User: The target is glycerol dehydrogenase from Actinomycetes: MSLTFDHETLGQRVLFGSGLAAENLAAEVKRLHAHNVMVVVGEFELPMAKEVAANIDVKVWHSNVVMHVPIETAEEARQVATENDIDVVVSIGGGSTTGLAKAIAMTTALPIIAVPTT

The starting design is a 93-residue minibinder: SPLDGNELLRVEIVERDDGRLYLNVYSKDKDGRDVMNVYRIDDELSEEILRILDRARREGIPVELGEPAEWFPGVADLFDPDFDNPVTVILQQ

Backbone model:
């Protein structure tokens, strides 16, 4: 097996589904056998994110999301993920939220579930 | 394979706004959810892409050229070639 293309061989998964992000999120958390969910979301999106996450147990809500993902916010979020034994990172929001989730997962093998809001 | 147990529906090659080619593989999972898996196509085809193309041929599903597309808003960085963590994108609509 060639090692030159390892990351492309896994394929990235996209779920389409009319109207039911909460059901799809719960199904994905279950499919991953995840138990310690960290949700990354900006403060102004929290009410909507609570609706999207209504069918899962969320261990950590992390709302310190800053444009361009400063290294200090990434390091803080990684420490929170480690301290809580996080096994999946959920981002609910736009590019800064997704970028922070990537920064958390980049130093680990953590899966990401991204729920873009725009 | 991420497609094991799924019903394969459509396979297309798409150029994205980064100028790269991607294989979009549409299927329905065992729970009836619509799934698309996205693979970057490099100069050499990966073993997983080869398995998908062979399965598409065996099942009579043509590989089509899709329309050029932009990335999903806010998530393009999750498809960077150096990022190999598992990713699921859940589209709301």

How does it sit?

Advisor: Binder strand 3 pairs with the target strand around Q12 and V14, while binder strand 4 runs between target R13–L15 and I112–A114. The binder's helix 2 and following loop cover target T98 and K102. All structures and outcomes here are computed, with nothing measured experimentally. Each round makes substitutions in the parent, the best binder so far.

User: What does D77->E do?

Advisor: In helix 2, D77 has a backbone hydrogen bond with target K102. The variant ranks about level, so the parent stays. Glutamate keeps that bond and adds packing against K102, apparently to little benefit.

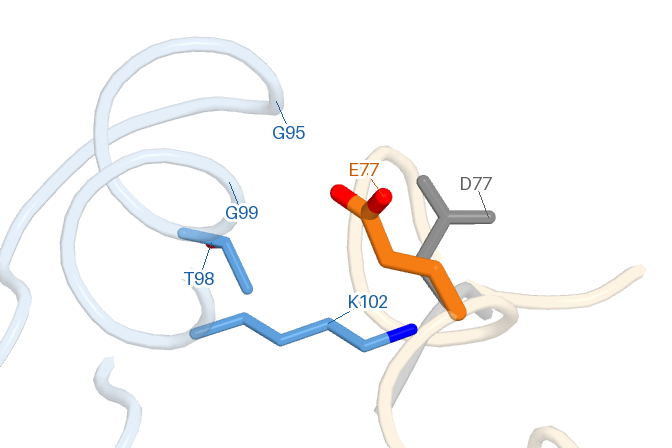
D77->E beside target T98 and K102, with the old side chain gray, the new one orange and target residues blue. Dashes in these pictures mark polar contacts in a single prediction; the discussion ignores those that don't recur across predictions.

User: And P2->A/G74->S?

Advisor: Loop residue P2 grazes target L10, and G74 in helix 2 skims target G94, G95 and T98. Predicted affinity is higher, making this the parent. A2 has no lasting contact, while S74 rests against G94 and forms a backbone hydrogen bond with T98. That may seat the helix better, but this round cannot separate the substitutions.

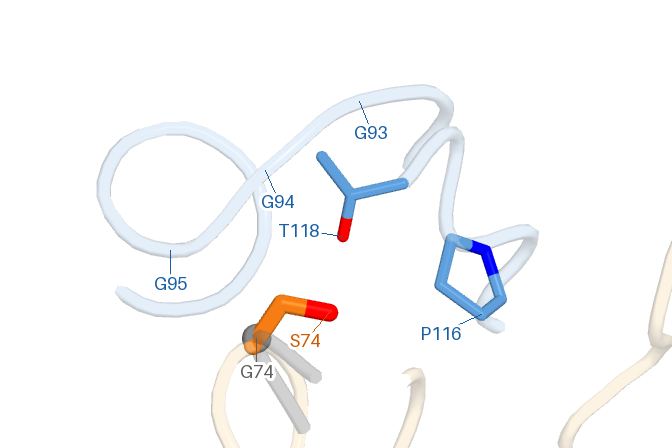
G74->S near target G94, G95 and P116.

User: What about E70->S/D80->S?

Advisor: Both lie in loops, E70 brushing target T118 and D80 forming a salt bridge with target K102. The ranking hardly moves, and neither is kept. S70 makes no steady contact, while S80 hydrogen-bonds to K102, perhaps compensating for the lost bridge.

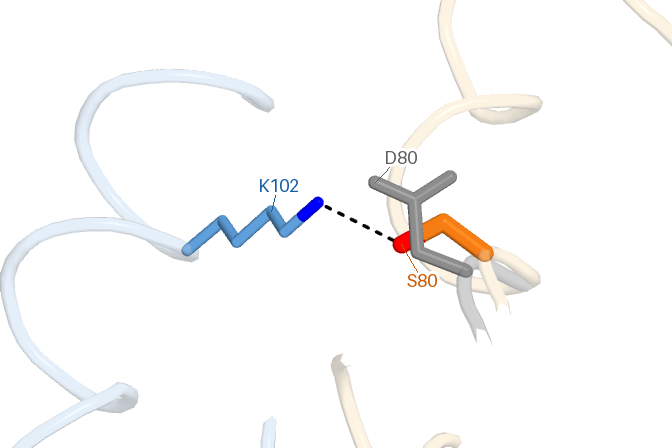
D80->S beside target K102.

User: How does M36->L fare?

Advisor: On strand 3, M36 pairs with the backbone of target V14 and lies against V14 and F16. Leucine ranks lower and is dropped. It retains those contacts, though binder Y39 loses target L10. Flexible methionine may fit this hydrophobic patch better than a branched side chain.

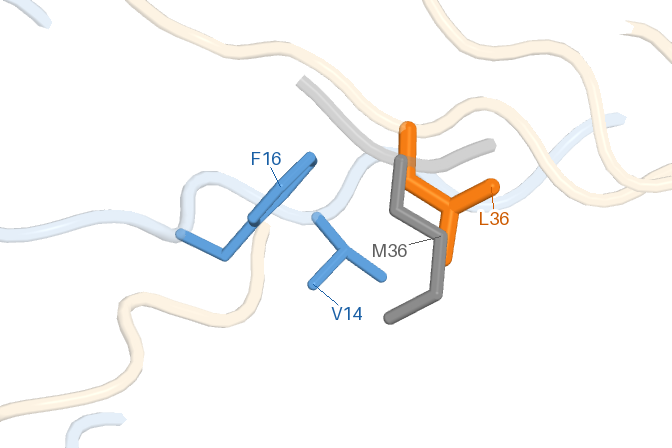
M36->L with target V14 and F16.

User: What happens with D80->S/F83->A?

Advisor: D80 pairs its charge with target K102, and nearby F83 covers target K102, M106 and I112. Predicted affinity is much lower, so the parent stands. S80 now has no stable partner, and A83 only grazes target L10. Since D80->S is tolerated alongside E70->S, losing the aromatic ring is the likelier cause, although it is not isolated.

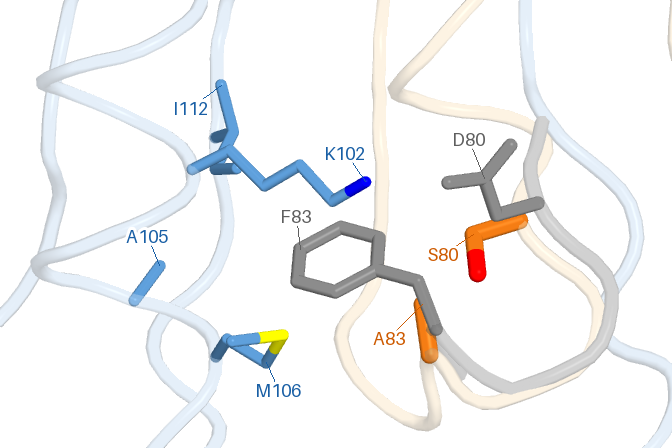
D80->S/F83->A among target K102, A105, M106 and I112.

User: And I90->E?

Advisor: I90, on strand 4, nestles among target A21, N24, L25 and I113. By the model, the variant is less likely to bind, and I90 stays. Glutamate hydrogen-bonds to the L25 backbone but gives up packing with L25 and I113. Placing a charge in this largely hydrophobic site is probably costly.

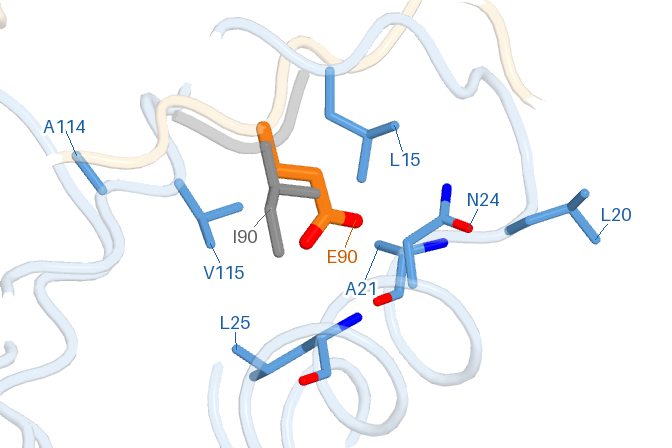
I90->E among target A21, N24 and L25.

User: What does V75->I do?

Advisor: V75 in helix 2 touches target T98 and P116. Isoleucine ranks lower and is discarded. It touches the same residues, so the contacts leave the drop unexplained.

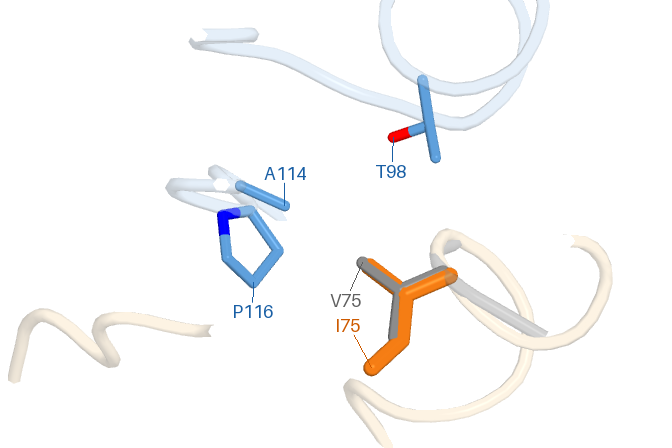
V75->I near target T98 and P116.

User: How about L91->Y?

Advisor: From strand 4, L91 meets target V14, F16 and P116. Predicted affinity is lower, so leucine remains. Tyrosine loses F16, while binder W71 and V89 lose target V14, suggesting that the larger ring disturbs a hydrophobic cluster.

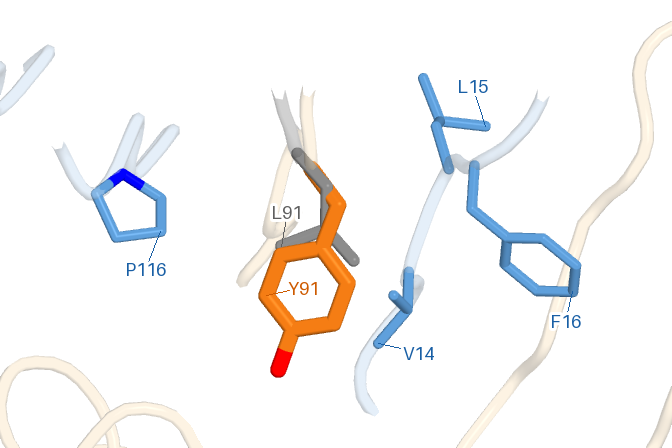
L91->Y with target V14, F16 and P116.

User: And V38->Y?

Advisor: V38 on strand 3 pairs backbone to backbone with target Q12. This variant ranks far lower and is set aside. Tyrosine keeps the pairing and presses against target Q12 and V14, but binder W71 loses V14 and binder L78 loses its hydrogen bond to Q12. The ring probably crowds its neighbors.

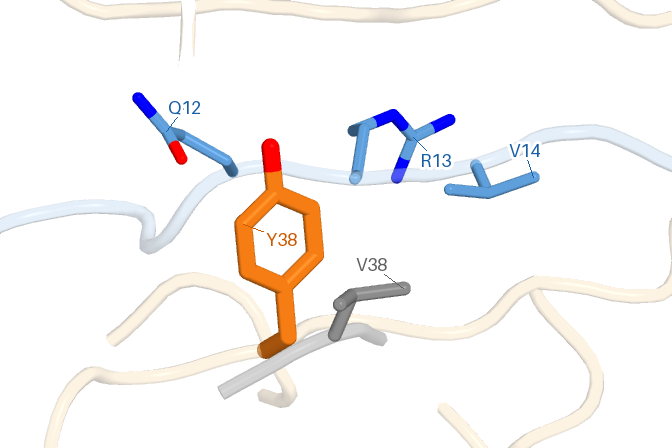
V38->Y beside target Q12, R13 and V14.

User: What comes of F79->G/V89->A?

Advisor: Loop residue F79 leans on target Q12, and V89 on strand 4 touches target V14 and P116. Predicted affinity is essentially unchanged, and the parent stays. G79 loses contact, while A89 retains V14 and the backbone bonds to target R13 and L15. Strand pairing may matter more here than side-chain bulk.

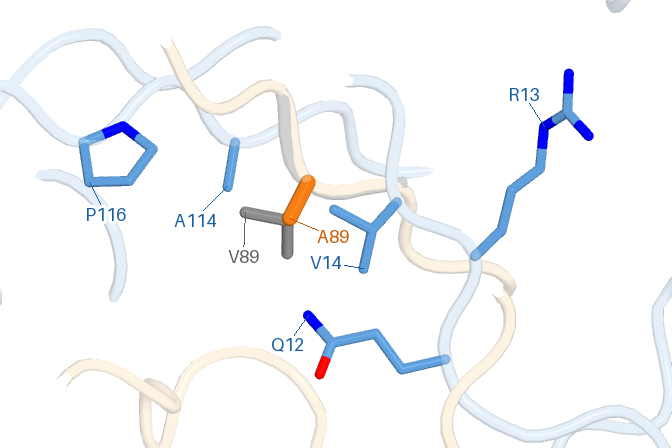
V89->A near target R13, V14 and P116.

User: What about N37->W/L78->V?

Advisor: N37 on strand 3 scarcely reaches target Q12 and R13. L78 in helix 2 contacts target T98, K102 and I112, with a backbone hydrogen bond to Q12. The pair ranks lower and is not kept. W37 lies against target G11 and R13, while V78 gains target A114 but loses I112 and Q12. Valine may be too short, though either substitution could be responsible.

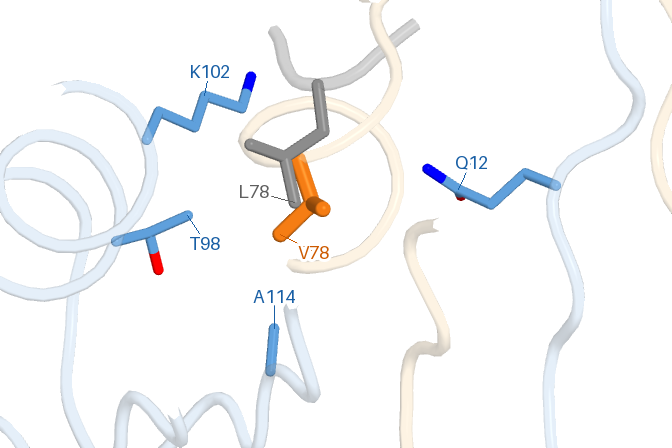
L78->V near target Q12, T98, K102 and A114, with the old binder overlaid on the new pose.

User: And A2->P?

Advisor: A2 has no persistent target contact. Restoring proline lowers predicted affinity, so alanine is retained. P2 merely brushes target L10. Alanine therefore contributes when S74 is present, although the contacts do not show why.

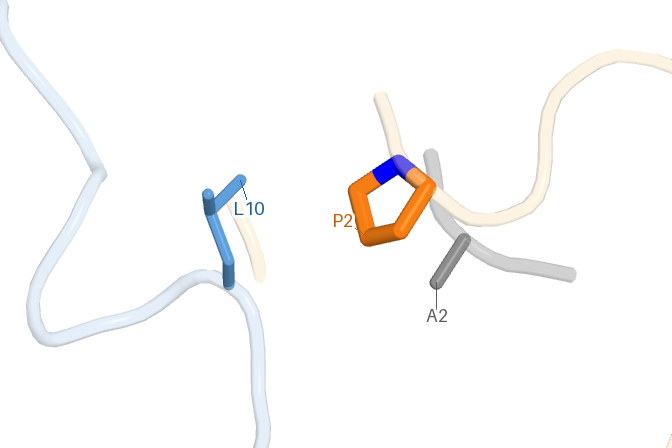
A2->P near target L10.

User: How does N37->F fare?

Advisor: N37 only skims target Q12 and R13. With phenylalanine, the design is more likely to bind, by the model, and becomes the parent. F37 settles against R13, plausibly because an aromatic face suits arginine's long chain and flat, charged tip.

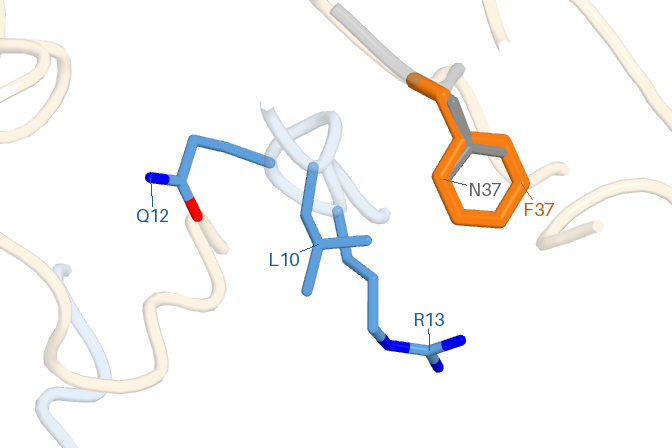
N37->F beside target Q12 and R13.

User: What does D34->N do?

Advisor: D34 on strand 3 rests against target F16. Asparagine ranks higher and is carried forward. It keeps that contact, while binder R33 gains target A27 and binder Q93 pairs with the backbone of target G17. A neutral amide may be easier to accommodate beside F16 than a negative charge.

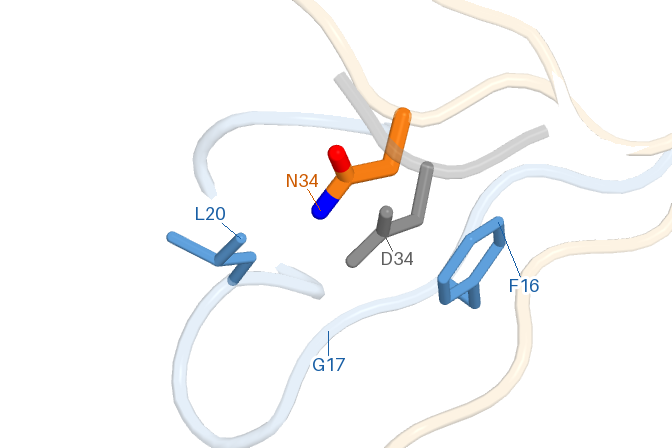
D34->N near target F16, G17 and L20.

User: And F37->N/D77->E?

Advisor: F37 lies against target R13, and D77 has its backbone hydrogen bond with target K102. Predicted affinity is lower, leaving the parent in place. N37 barely reaches R13, while E77 adds packing against K102. Given the earlier single substitutions, losing the ring is the likely cause.

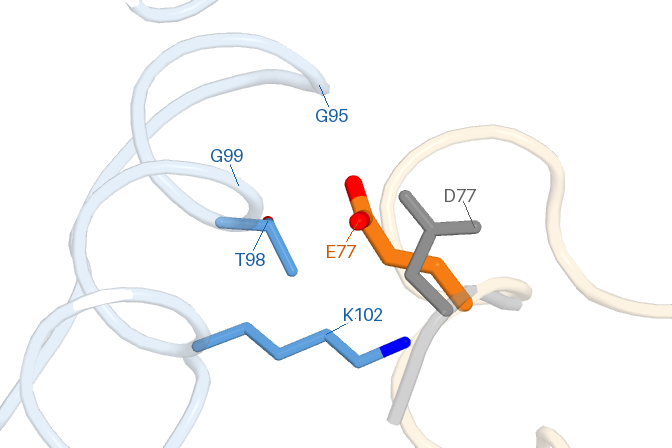
D77->E near target T98 and K102.

User: What happens with M36->L/P86->E?

Advisor: M36 covers target V14 and F16, while loop residue P86 sits against target P111 and pairs with the I112 backbone. The model makes this variant much less likely to bind, and it is dropped. L36 keeps its contacts, and E86 trades P111 packing for a salt bridge with target R31. Leucine alone already ranks lower, and losing proline's rigidity may add to the cost.

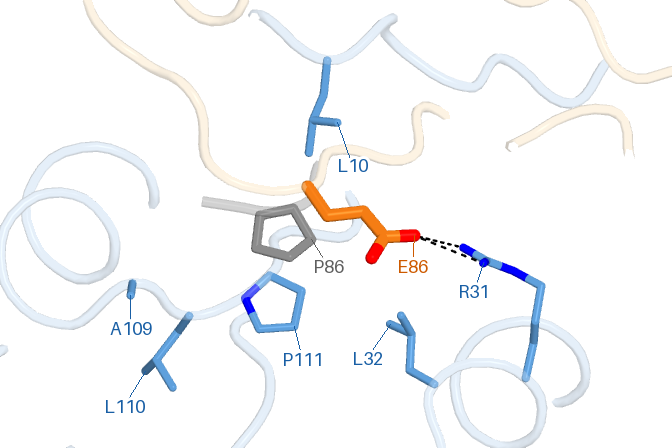
P86->E near target R31 and P111.

User: How about Y39->R?

Advisor: Y39 on strand 3 lies over target L10 and G11. Predicted affinity is far lower, so tyrosine stays. Arginine loses both contacts and only brushes target Q12. A flexible, charged chain seems a poor replacement for a ring against this loop.

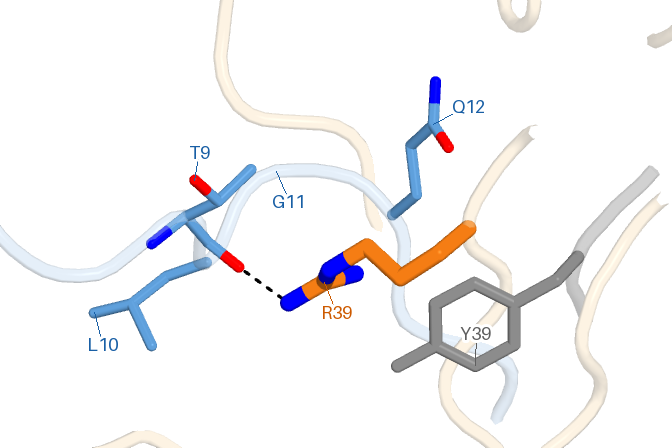
Y39->R beside target L10, G11 and Q12.

User: And D54->A?

Advisor: D54 in helix 1 makes no regular contact with the target. The variant ranks about the same and is not adopted. Alanine makes none either, which probably explains the indifference.

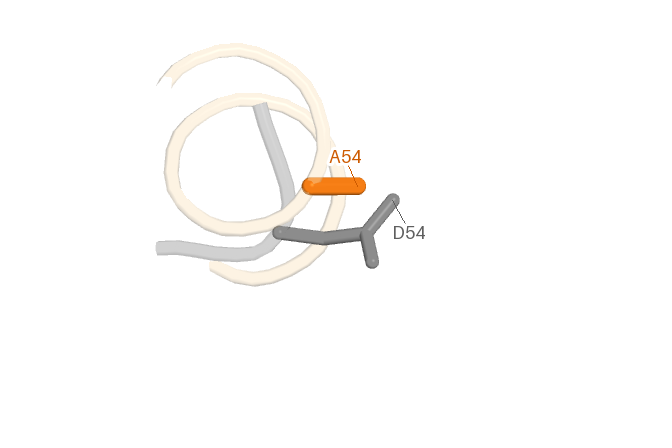
D54->A, with no target residue close enough to draw.

User: Which design is best overall?

Advisor: The best carries P2->A/D34->N/N37->F/G74->S: SALDGNELLRVEIVERDDGRLYLNVYSKDKDGRNVMFVYRIDDELSEEILRILDRARREGIPVELGEPAEWFPSVADLFDPDFDNPVTVILQQ

It ranks far higher than the start, and its interface is confidently predicted.

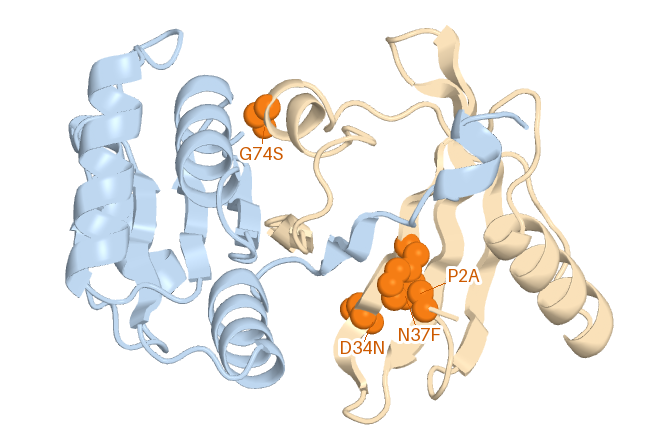
The final complex, with the target pale blue, the binder pale orange and side chains differing from the start as orange spheres.

User: What does this target want from a binder?

Advisor: The predictions favor backbone pairing along target Q12–L15 and I112–A114, supported by closely fitting hydrophobic side chains. On the binder, that means methionine at 36 and leucine at 91 against target V14 and F16, isoleucine at 90, and compact valines at 38 and 75. Aromatic rings are favored at 37 against target R13, at 39 against target L10 and G11, and probably at 83 against target K102 and I112. Neutral N34 and A2 are preferred too, while support for binder S74, L78 and P86 comes only from paired substitutions.

The predictions disfavor glutamate at binder position 90, arginine at 39, and tyrosine at 38 or 91, where added bulk appears to displace neighboring contacts.